# Designing a minibinder for a Bacillota N-acetyltransferase

This site on an N-acetyltransferase from Bacillota mixes oily side chains, charged groups and exposed backbone. A binder must cover the oily parts while giving new partners to the polar groups it separates from water. Our 87-residue minibinder meets the site with its second and third helices and a C-terminal tail.

Target sequence: MNWEISRILDNQVGDFSSILMEATEWLRRTGKEMWTSEQVSVDSLLMVCAPEEMFLGYIDGVPAATMILQENDEIFWPDAPKGESLFLHKLSVRRRFAGTSLAVEMINWAKLKAKHDSKKFLRLDCAADRGKLCRFYEAQGFEKVREQVMFGTWPTAFYELATAY

Starting binder: MSEEFIKFILEELAKAENNLEELLEVLYELKKLKRDVKREGSNDPETKKELEDLEILIEIAIAMILEQMEEVAKNGTKLKKPPSQYN

Here is the predicted structure of the unmutated complex.
Amino acid sequence: MNWEISRILDNQVGDFSSILMEATEWLRRTGKEMWTSEQVSVDSLLMVCAPEEMFLGYIDGVPAATMILQENDEIFWPDAPKGESLFLHKLSVRRRFAGTSLAVEMINWAKLKAKHDSKKFLRLDCAADRGKLCRFYEAQGFEKVREQVMFGTWPTAFYELATAY
Amino acid sequence: MSEEFIKFILEELAKAENNLEELLEVLYELKKLKRDVKREGSNDPETKKELEDLEILIEIAIAMILEQMEEVAKNGTKLKKPPSQYN
């Protein structure tokens, strides 16, 4: 299996959106709906992130995975000092590539980027009631530092991993 | 520009009142504006300072929106869809 990870080109936001729409539909069918299809449309993605913050993982040249890496997360980490962290969002792998190591490789790439960008932490939030997801991030070396119900409804686990030692 | 921005924020807060969905949409618009201001840049010192000042105002506005969202949620109102950045 040959994988590559890179920042998208501006004309690839559609490919990025397509992978997230597949994930949204799969989560909906399995009773785990989280995002709506509108929330991961091209227009909606561009409201919350720039193409420079979007990354695709490829298997043998085929777009297979997404992630967003941002320097700020005002919603979930409003008190994080500027320049301290890289924030991971929207990690998803296409269903036909589930069971590969690509999700782990995406996270490893993000860890290296955080180090190269001189960040102290790679941070994320995830649904605290999704035990498999939480254990996946813990297996990647993330430590849960807080758990909180956000905005009255959304149980949230907050994870960080030190990237500057 | 500062006066218009503050007026816009106060009007959006008043219109949204206890509607978490509307508050979140304003917050997304502010986050996009913050990115656009940050990318603008300038070699002109006066323009650079104006952009830096605007970025600070946007950060304050985001904090105000988040505080109101938290207050509204404490009073029993619930956000129907997760924030876009929820994983």

All structures and effects here come from prediction, and real binding may differ. Each mutant is built on the baseline, the best design so far, and compared with it. Substitutions are always in the binder, and target residues are marked as such.

## The charged helix faces

Does predicted binding rise after Glu29 to Lys and Glu59 to Arg? Yes, it rises, and both substitutions enter the baseline. On helix 2, Glu29 rested against target Met47, which lysine only grazes. On helix 3, position 59 gives up its salt bridge to target Lys82. Neither change explains the gain directly, but new packing may: binder Leu20 reaches target Phe151, and binder Ile62 and Ile65 reach target Ile75.

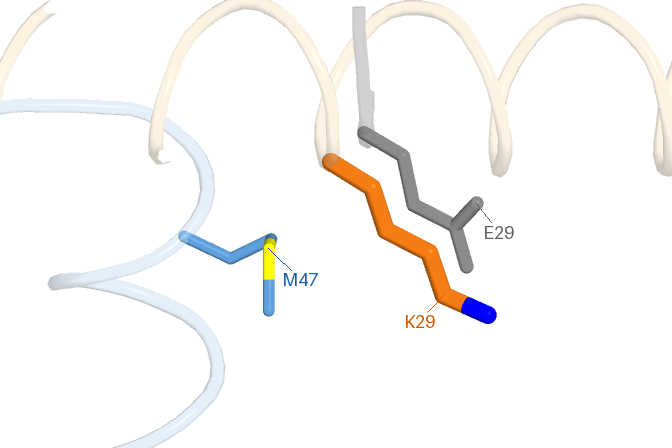
Glu29 to Lys beside target Met47, with the old side chain gray, the new one orange and target residues blue. Dashes in these pictures mark polar contacts in a single prediction; the discussion ignores those that don't recur across predictions.

If a mutant with Glu25 to Phe, Lys31 to Gln and Gln85 to Leu were built, would it beat the baseline? Probably not; it is predicted to fall short. Position 25 makes no lasting contact either way. In the tail, Leu85 packs against target Val48 and His89, improving on glutamine's glancing contacts. On helix 2, however, neutral Gln31 cannot keep lysine's salt bridge to target Glu74, a plausible cost.

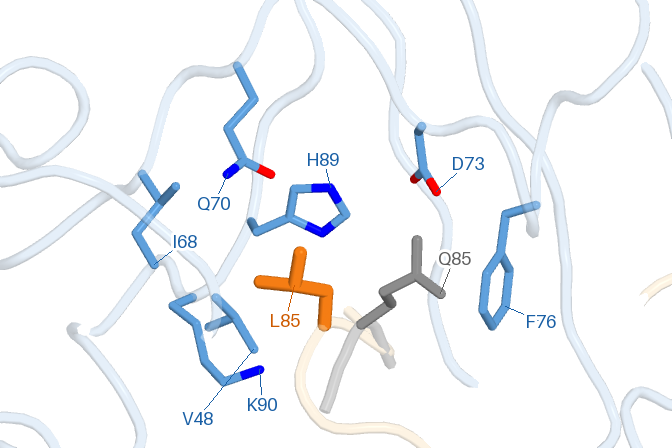
Gln85 to Leu among target Val48, Gln70, Phe76 and His89.

Would Lys31 to Gln with Lys38 to Ile make a stronger or a weaker candidate? Much weaker, the prediction suggests. The bridge to target Glu74 goes again, and position 38 has no stable partner as either residue. Both substitutions remove positive charge from helix 2, and their shares of the loss cannot be separated.

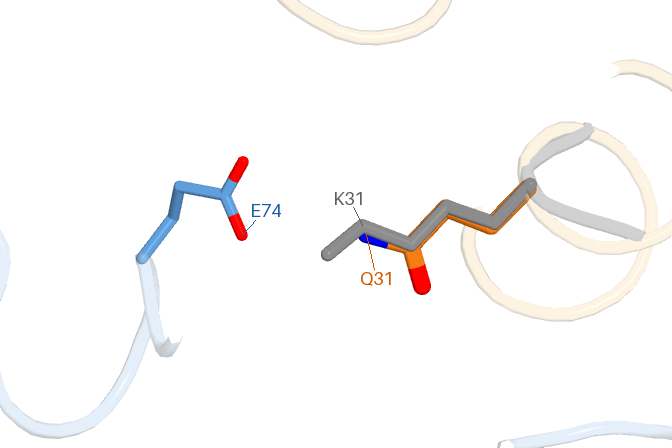
Lys31 to Gln beside target Glu74.

## The tail and its neighbors

What is the expected effect of Thr77 to Lys and Ser84 to Ile? Essentially none, so the baseline stays. Loop position 77 only brushes target Phe151 and Gly152 in either form. Ile84 keeps serine's backbone hydrogen bond to target Lys90 and adds oily contact with target Val48, without a net benefit here.

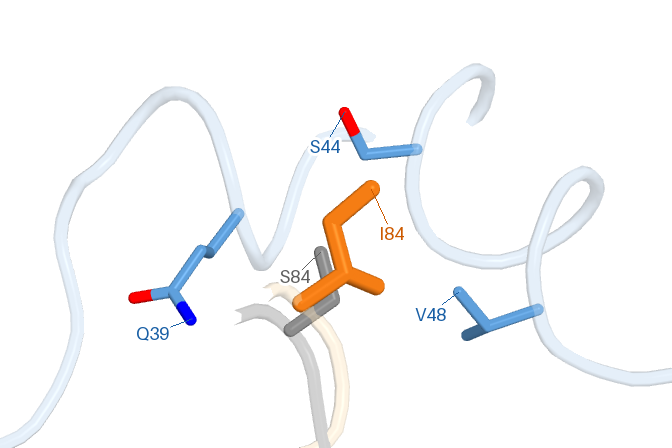
Ser84 to Ile near target Gln39, Ser44 and Val48.

Does predicted binding rise after Ile62 to Val, Leu79 to Met and Tyr86 to Gln? No, it stays flat, and none is kept. Val62 still touches target Glu74 and Ile75. In the tail, Met79 loses target Trp154 but adds a backbone hydrogen bond with target Phe151. Gln86 exchanges tyrosine's contacts with target Met34, Trp35 and Ala127 for one with target Asp125. Gains and losses may cancel.

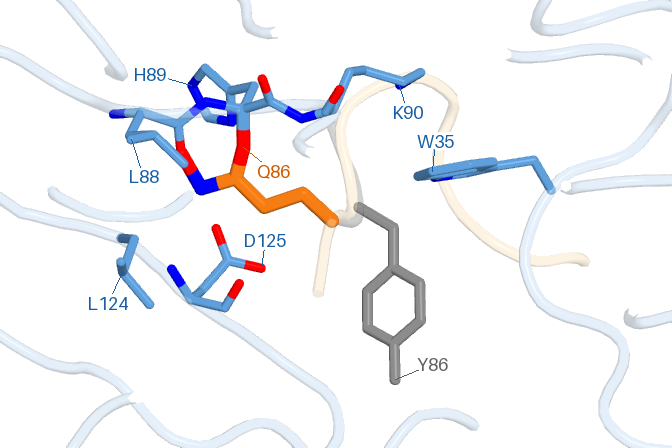
Tyr86 to Gln near target Trp35, Lys90 and Asp125, with the old binder laid onto the new pose.

Would a mutant with Ser2 to Glu, Ile65 to Val and Gln85 to Leu outperform the baseline? Probably not; it is predicted to fall far short. Position 2 has no lasting target contact, and Leu85 packs as before. The shorter Val65 no longer reaches target Ile75, and binder Ile62 and Leu20 also lose hydrophobic contacts. Thinner packing under the helices may be responsible.

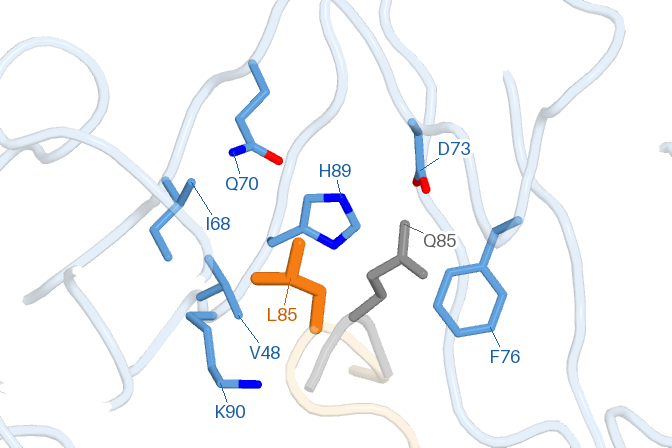
Gln85 to Leu near target Val48, Phe76, His89 and Lys90.

Is a mutant with Lys31 to Met and Gln85 to Leu a stronger or a weaker candidate? Far weaker, according to the model. Leu85 again lies against target Val48 and His89. Methionine has roughly lysine's reach without its charge, and hardly touches target Glu74, suggesting that length alone is not enough at position 31.

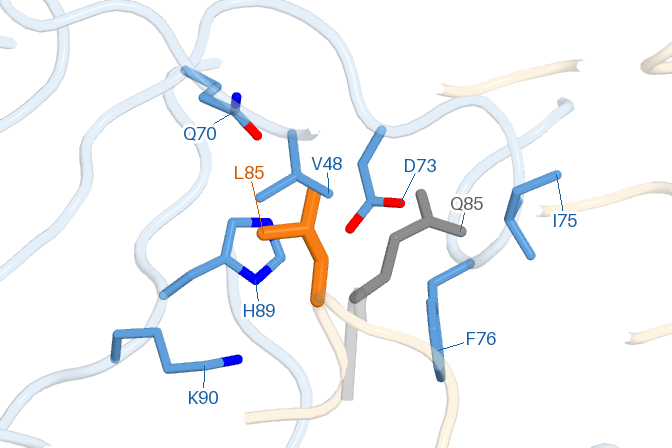
Gln85 to Leu with target Val48, Ile75, Phe76 and His89.

What should we expect from Ser42 to Arg, Ser84 to Ile and Gln85 to Leu? They are expected to enhance binding, and all three join the baseline. Loop position 42 has no steady target partner before or after. Ile84 packs on target Gln39 and Val48, and Leu85 on target Val48 and His89, while their backbones bond to target Lys90 and His89 respectively. Two adjacent oily side chains may cover this patch better than one, though no substitution can be credited alone.

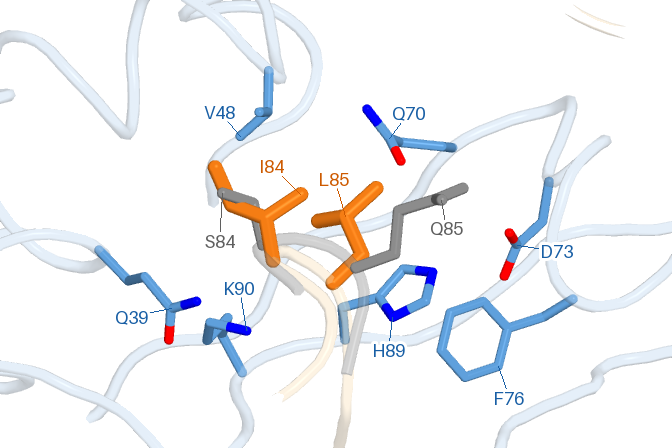
Gln85 to Leu and Ser84 to Ile near target Gln39, Val48, His89 and Lys90.

## The helices over target Glu74 and Phe151

Does predicted binding rise after Glu25 to Phe, Lys31 to Gln and Ile56 to Asp? No, it falls. Positions 25 and 56 form no persistent target contacts, while Gln31 gives up the bridge to target Glu74. Binder Lys81 and Pro83 also let go of target Trp154, so the cost may extend to the tail.

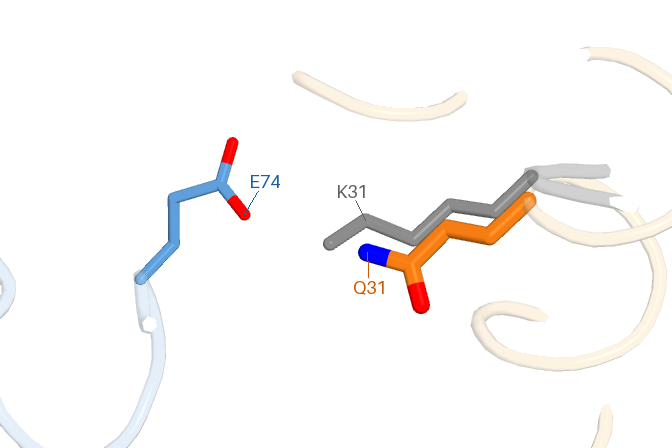
Lys31 to Gln next to target Glu74.

If built, would Leu20 to Pro, Lys31 to Gln and Lys80 to Glu beat the baseline? Probably not; predicted binding is weaker. On helix 2, Pro20 preserves leucine's contact with target Phe151, and tail position 80 only skims target Trp154 with either charge. The clearest direct loss is again the bridge to target Glu74.

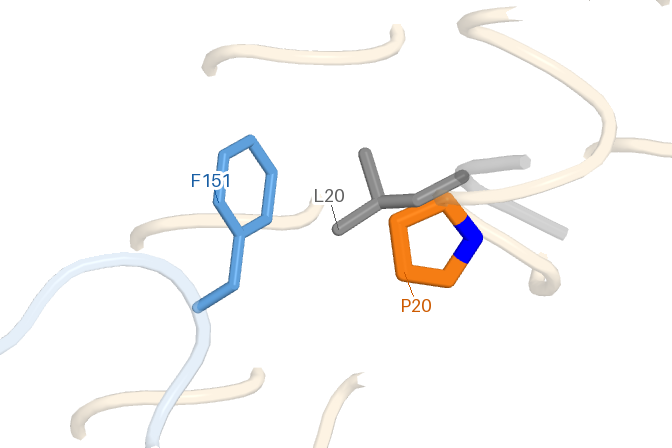
Leu20 to Pro against target Phe151.

Do Asn43 to Gln and Val72 to Ala give a stronger or a weaker candidate? Weaker, the model suggests. Loop position 43 lacks a regular partner either way. Val72, on helix 3, packed against target Phe151; alanine does not, and binder Leu20 and Leu24 lose that ring too. Valine's bulk probably helps hold this hydrophobic cluster together.

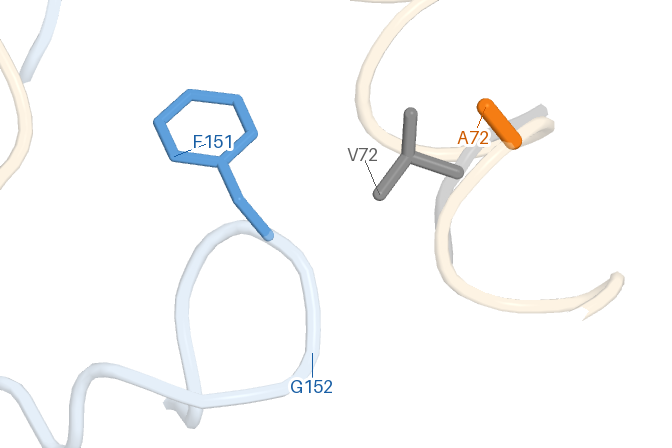
Val72 to Ala near target Phe151 and Gly152.

## Polar anchors and nearby packing

How are Arg35 to Lys, Ile62 to Leu and Leu85 to Phe expected to affect binding? They are expected to diminish it greatly. Arg35, on helix 2, hydrogen-bonded to the backbone of target Leu46 and Met47; lysine instead pairs with target Glu53. Leu62 still touches target Glu74. Phe85 keeps its backbone bond but loses leucine's packing on target Val48 and His89. Arginine's broad hydrogen-bonding tip and leucine's shape may both be missed.

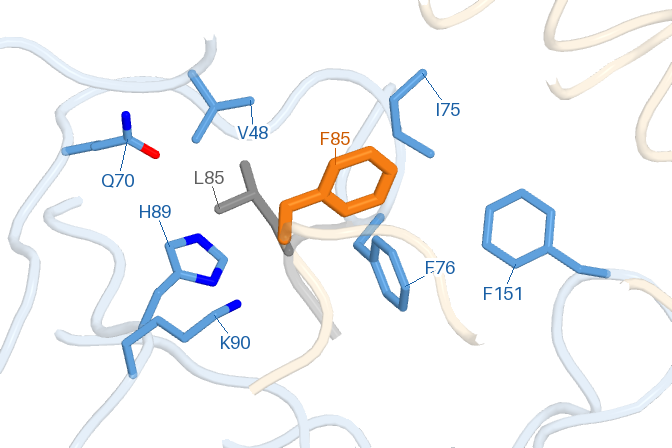
Leu85 to Phe among target Val48, Phe76 and His89.

Does predicted binding rise after Lys31 to Gln and Glu70 to Asp? No, it falls. Neither acid at position 70, on helix 3, holds a target contact. The likelier cause is the missing bridge to target Glu74, along with the tail's looser hold on target Trp154.

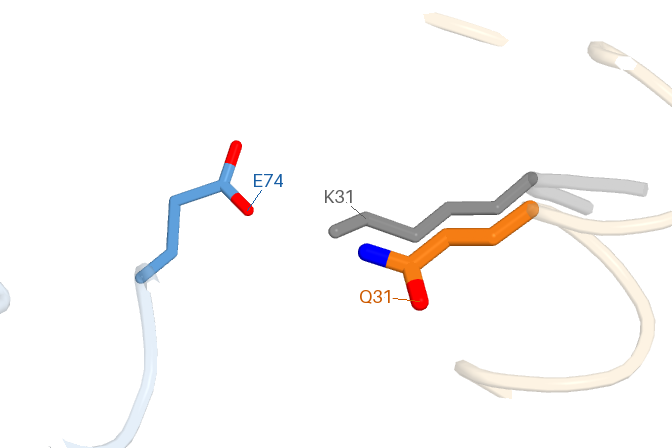
Lys31 to Gln alongside target Glu74.

Would a mutant with Ile9 to Phe and Lys31 to Gln surpass the baseline? Probably not; the prediction puts it behind. Position 9, on helix 1, engages the target with neither side chain. Gln31 once more leaves target Glu74 without its lysine partner, strengthening the case for that charge pair.

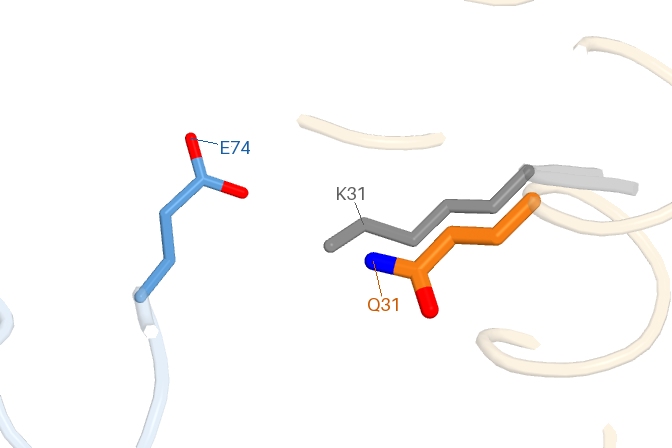
Lys31 to Gln and target Glu74.

Do Leu20 to Pro, Leu79 to Val and Ile84 to Ala make a stronger or a weaker candidate? Neither; predicted binding is equivalent, and the baseline stands. Pro20 and Val79 both keep contact with target Phe151, and Val79 adds a backbone bond to target Trp154. Ala84 loses packing on target Gln39 and Val48 but keeps its backbone bond to target Lys90. These positions seem fairly tolerant, perhaps because backbone bonds help secure the tail.

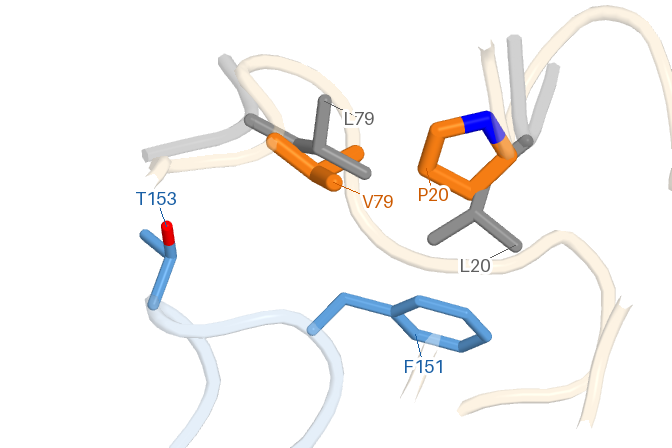
Leu79 to Val and Leu20 to Pro near target Phe151 and Thr153.

## Around target Met47 and Ile75

What effect is expected from Tyr28 to Asp and Lys31 to Met? Binding is expected to drop sharply. The model cannot place this mutant reliably, so its contacts are unknown. In the baseline, Tyr28 covers target Met47 and Val48, and Lys31 pairs with target Glu74. A short acid facing an oily patch, together with the lost positive charge, could unseat helix 2.

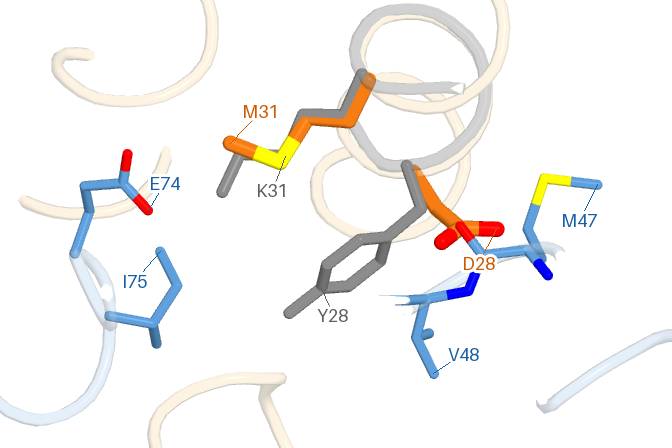
Tyr28 to Asp and Lys31 to Met near target Met47, Val48 and Glu74, with the mutant laid onto the earlier design's pose.

Does predicted binding rise after Lys31 to Gln and Ala73 to Ile? No, it falls steeply. The bridge to target Glu74 is lost, while Ile73, on helix 3, gains only a faint contact with target Val149. Nearby, binder Met69 leaves target Ile75. The contacts do not explain why this drop is so large.

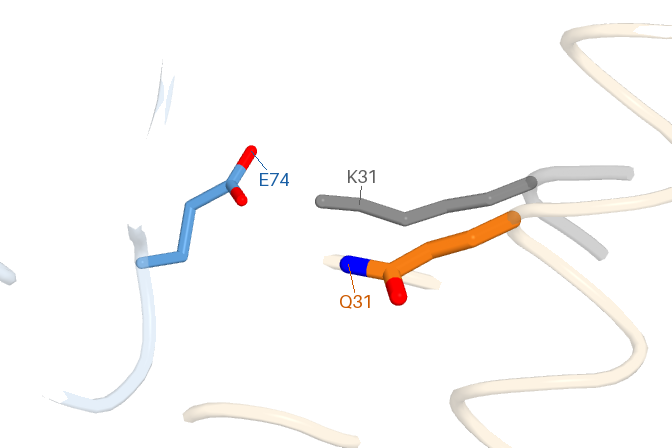
Lys31 to Gln near target Glu74.

If built, would Leu24 to Phe with Leu66 to Lys beat the baseline? Probably not; it is predicted to fall short. On helix 2, Phe24 keeps target Phe151 and adds target Ile75. On helix 3, Lys66 keeps target Pro78 and forms a salt bridge with target Asp79. Yet binder Leu27, Ile65 and Met69 all lose target Ile75, so the new contacts may displace better packing.

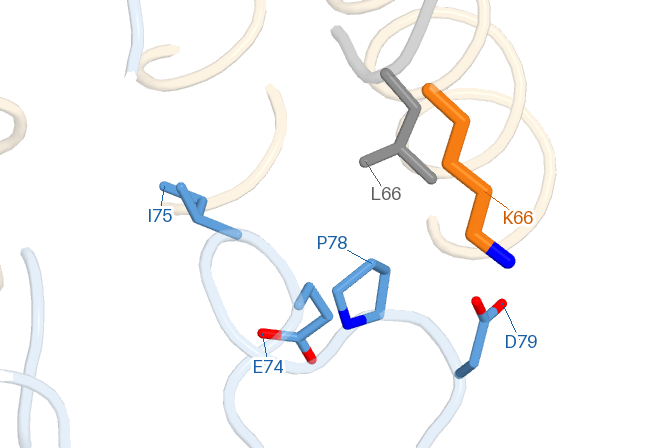
Leu66 to Lys near target Ile75, Pro78 and Asp79.

## What this target wants

The best design carries Glu29 to Lys, Ser42 to Arg, Glu59 to Arg, Ser84 to Ile and Gln85 to Leu. It is predicted to bind far better than the start, with a confidently modelled interface.

Best binder: MSEEFIKFILEELAKAENNLEELLEVLYKLKKLKRDVKREGRNDPETKKELEDLEILIRIAIAMILEQMEEVAKNGTKLKKPPILYN

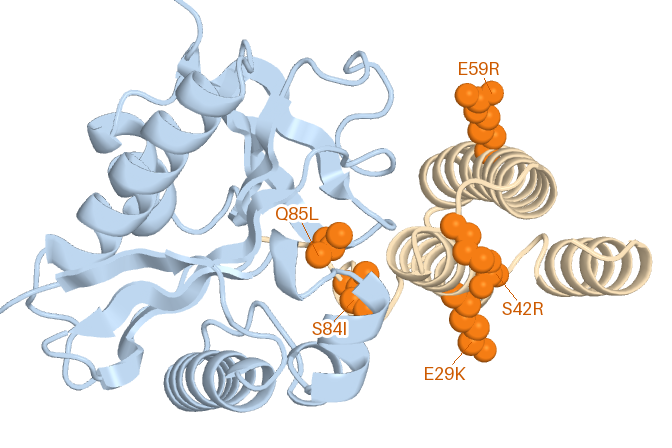
The whole final complex, with the target pale blue, the binder pale orange and side chains that differ from the start as orange spheres.

On helix 2, the predictions favor a positive charge at binder position 31, facing target Glu74. Every mutant lacking that lysine fares worse, although it is never changed alone. With less evidence, they favor Arg35 against the target backbone and a large ring at position 28 over target Met47 and Val48.

Across the helices, they favor closely fitted hydrophobic side chains: binder Leu27, Ile65 and Met69 around target Ile75, and binder Leu24, Met69 and Val72 around target Phe151. In the tail, they favor leucine at position 85 against target Val48 and His89, provided the helix contacts hold. Binder positions 79, 84 and 86 appear more forgiving, and much of the tail's grip comes from its backbone.

The predictions argue against neutralizing position 31, making position 28 acidic, shrinking positions 65 or 72, placing a ring at position 85, or adding contacts at the expense of the packing around target Ile75.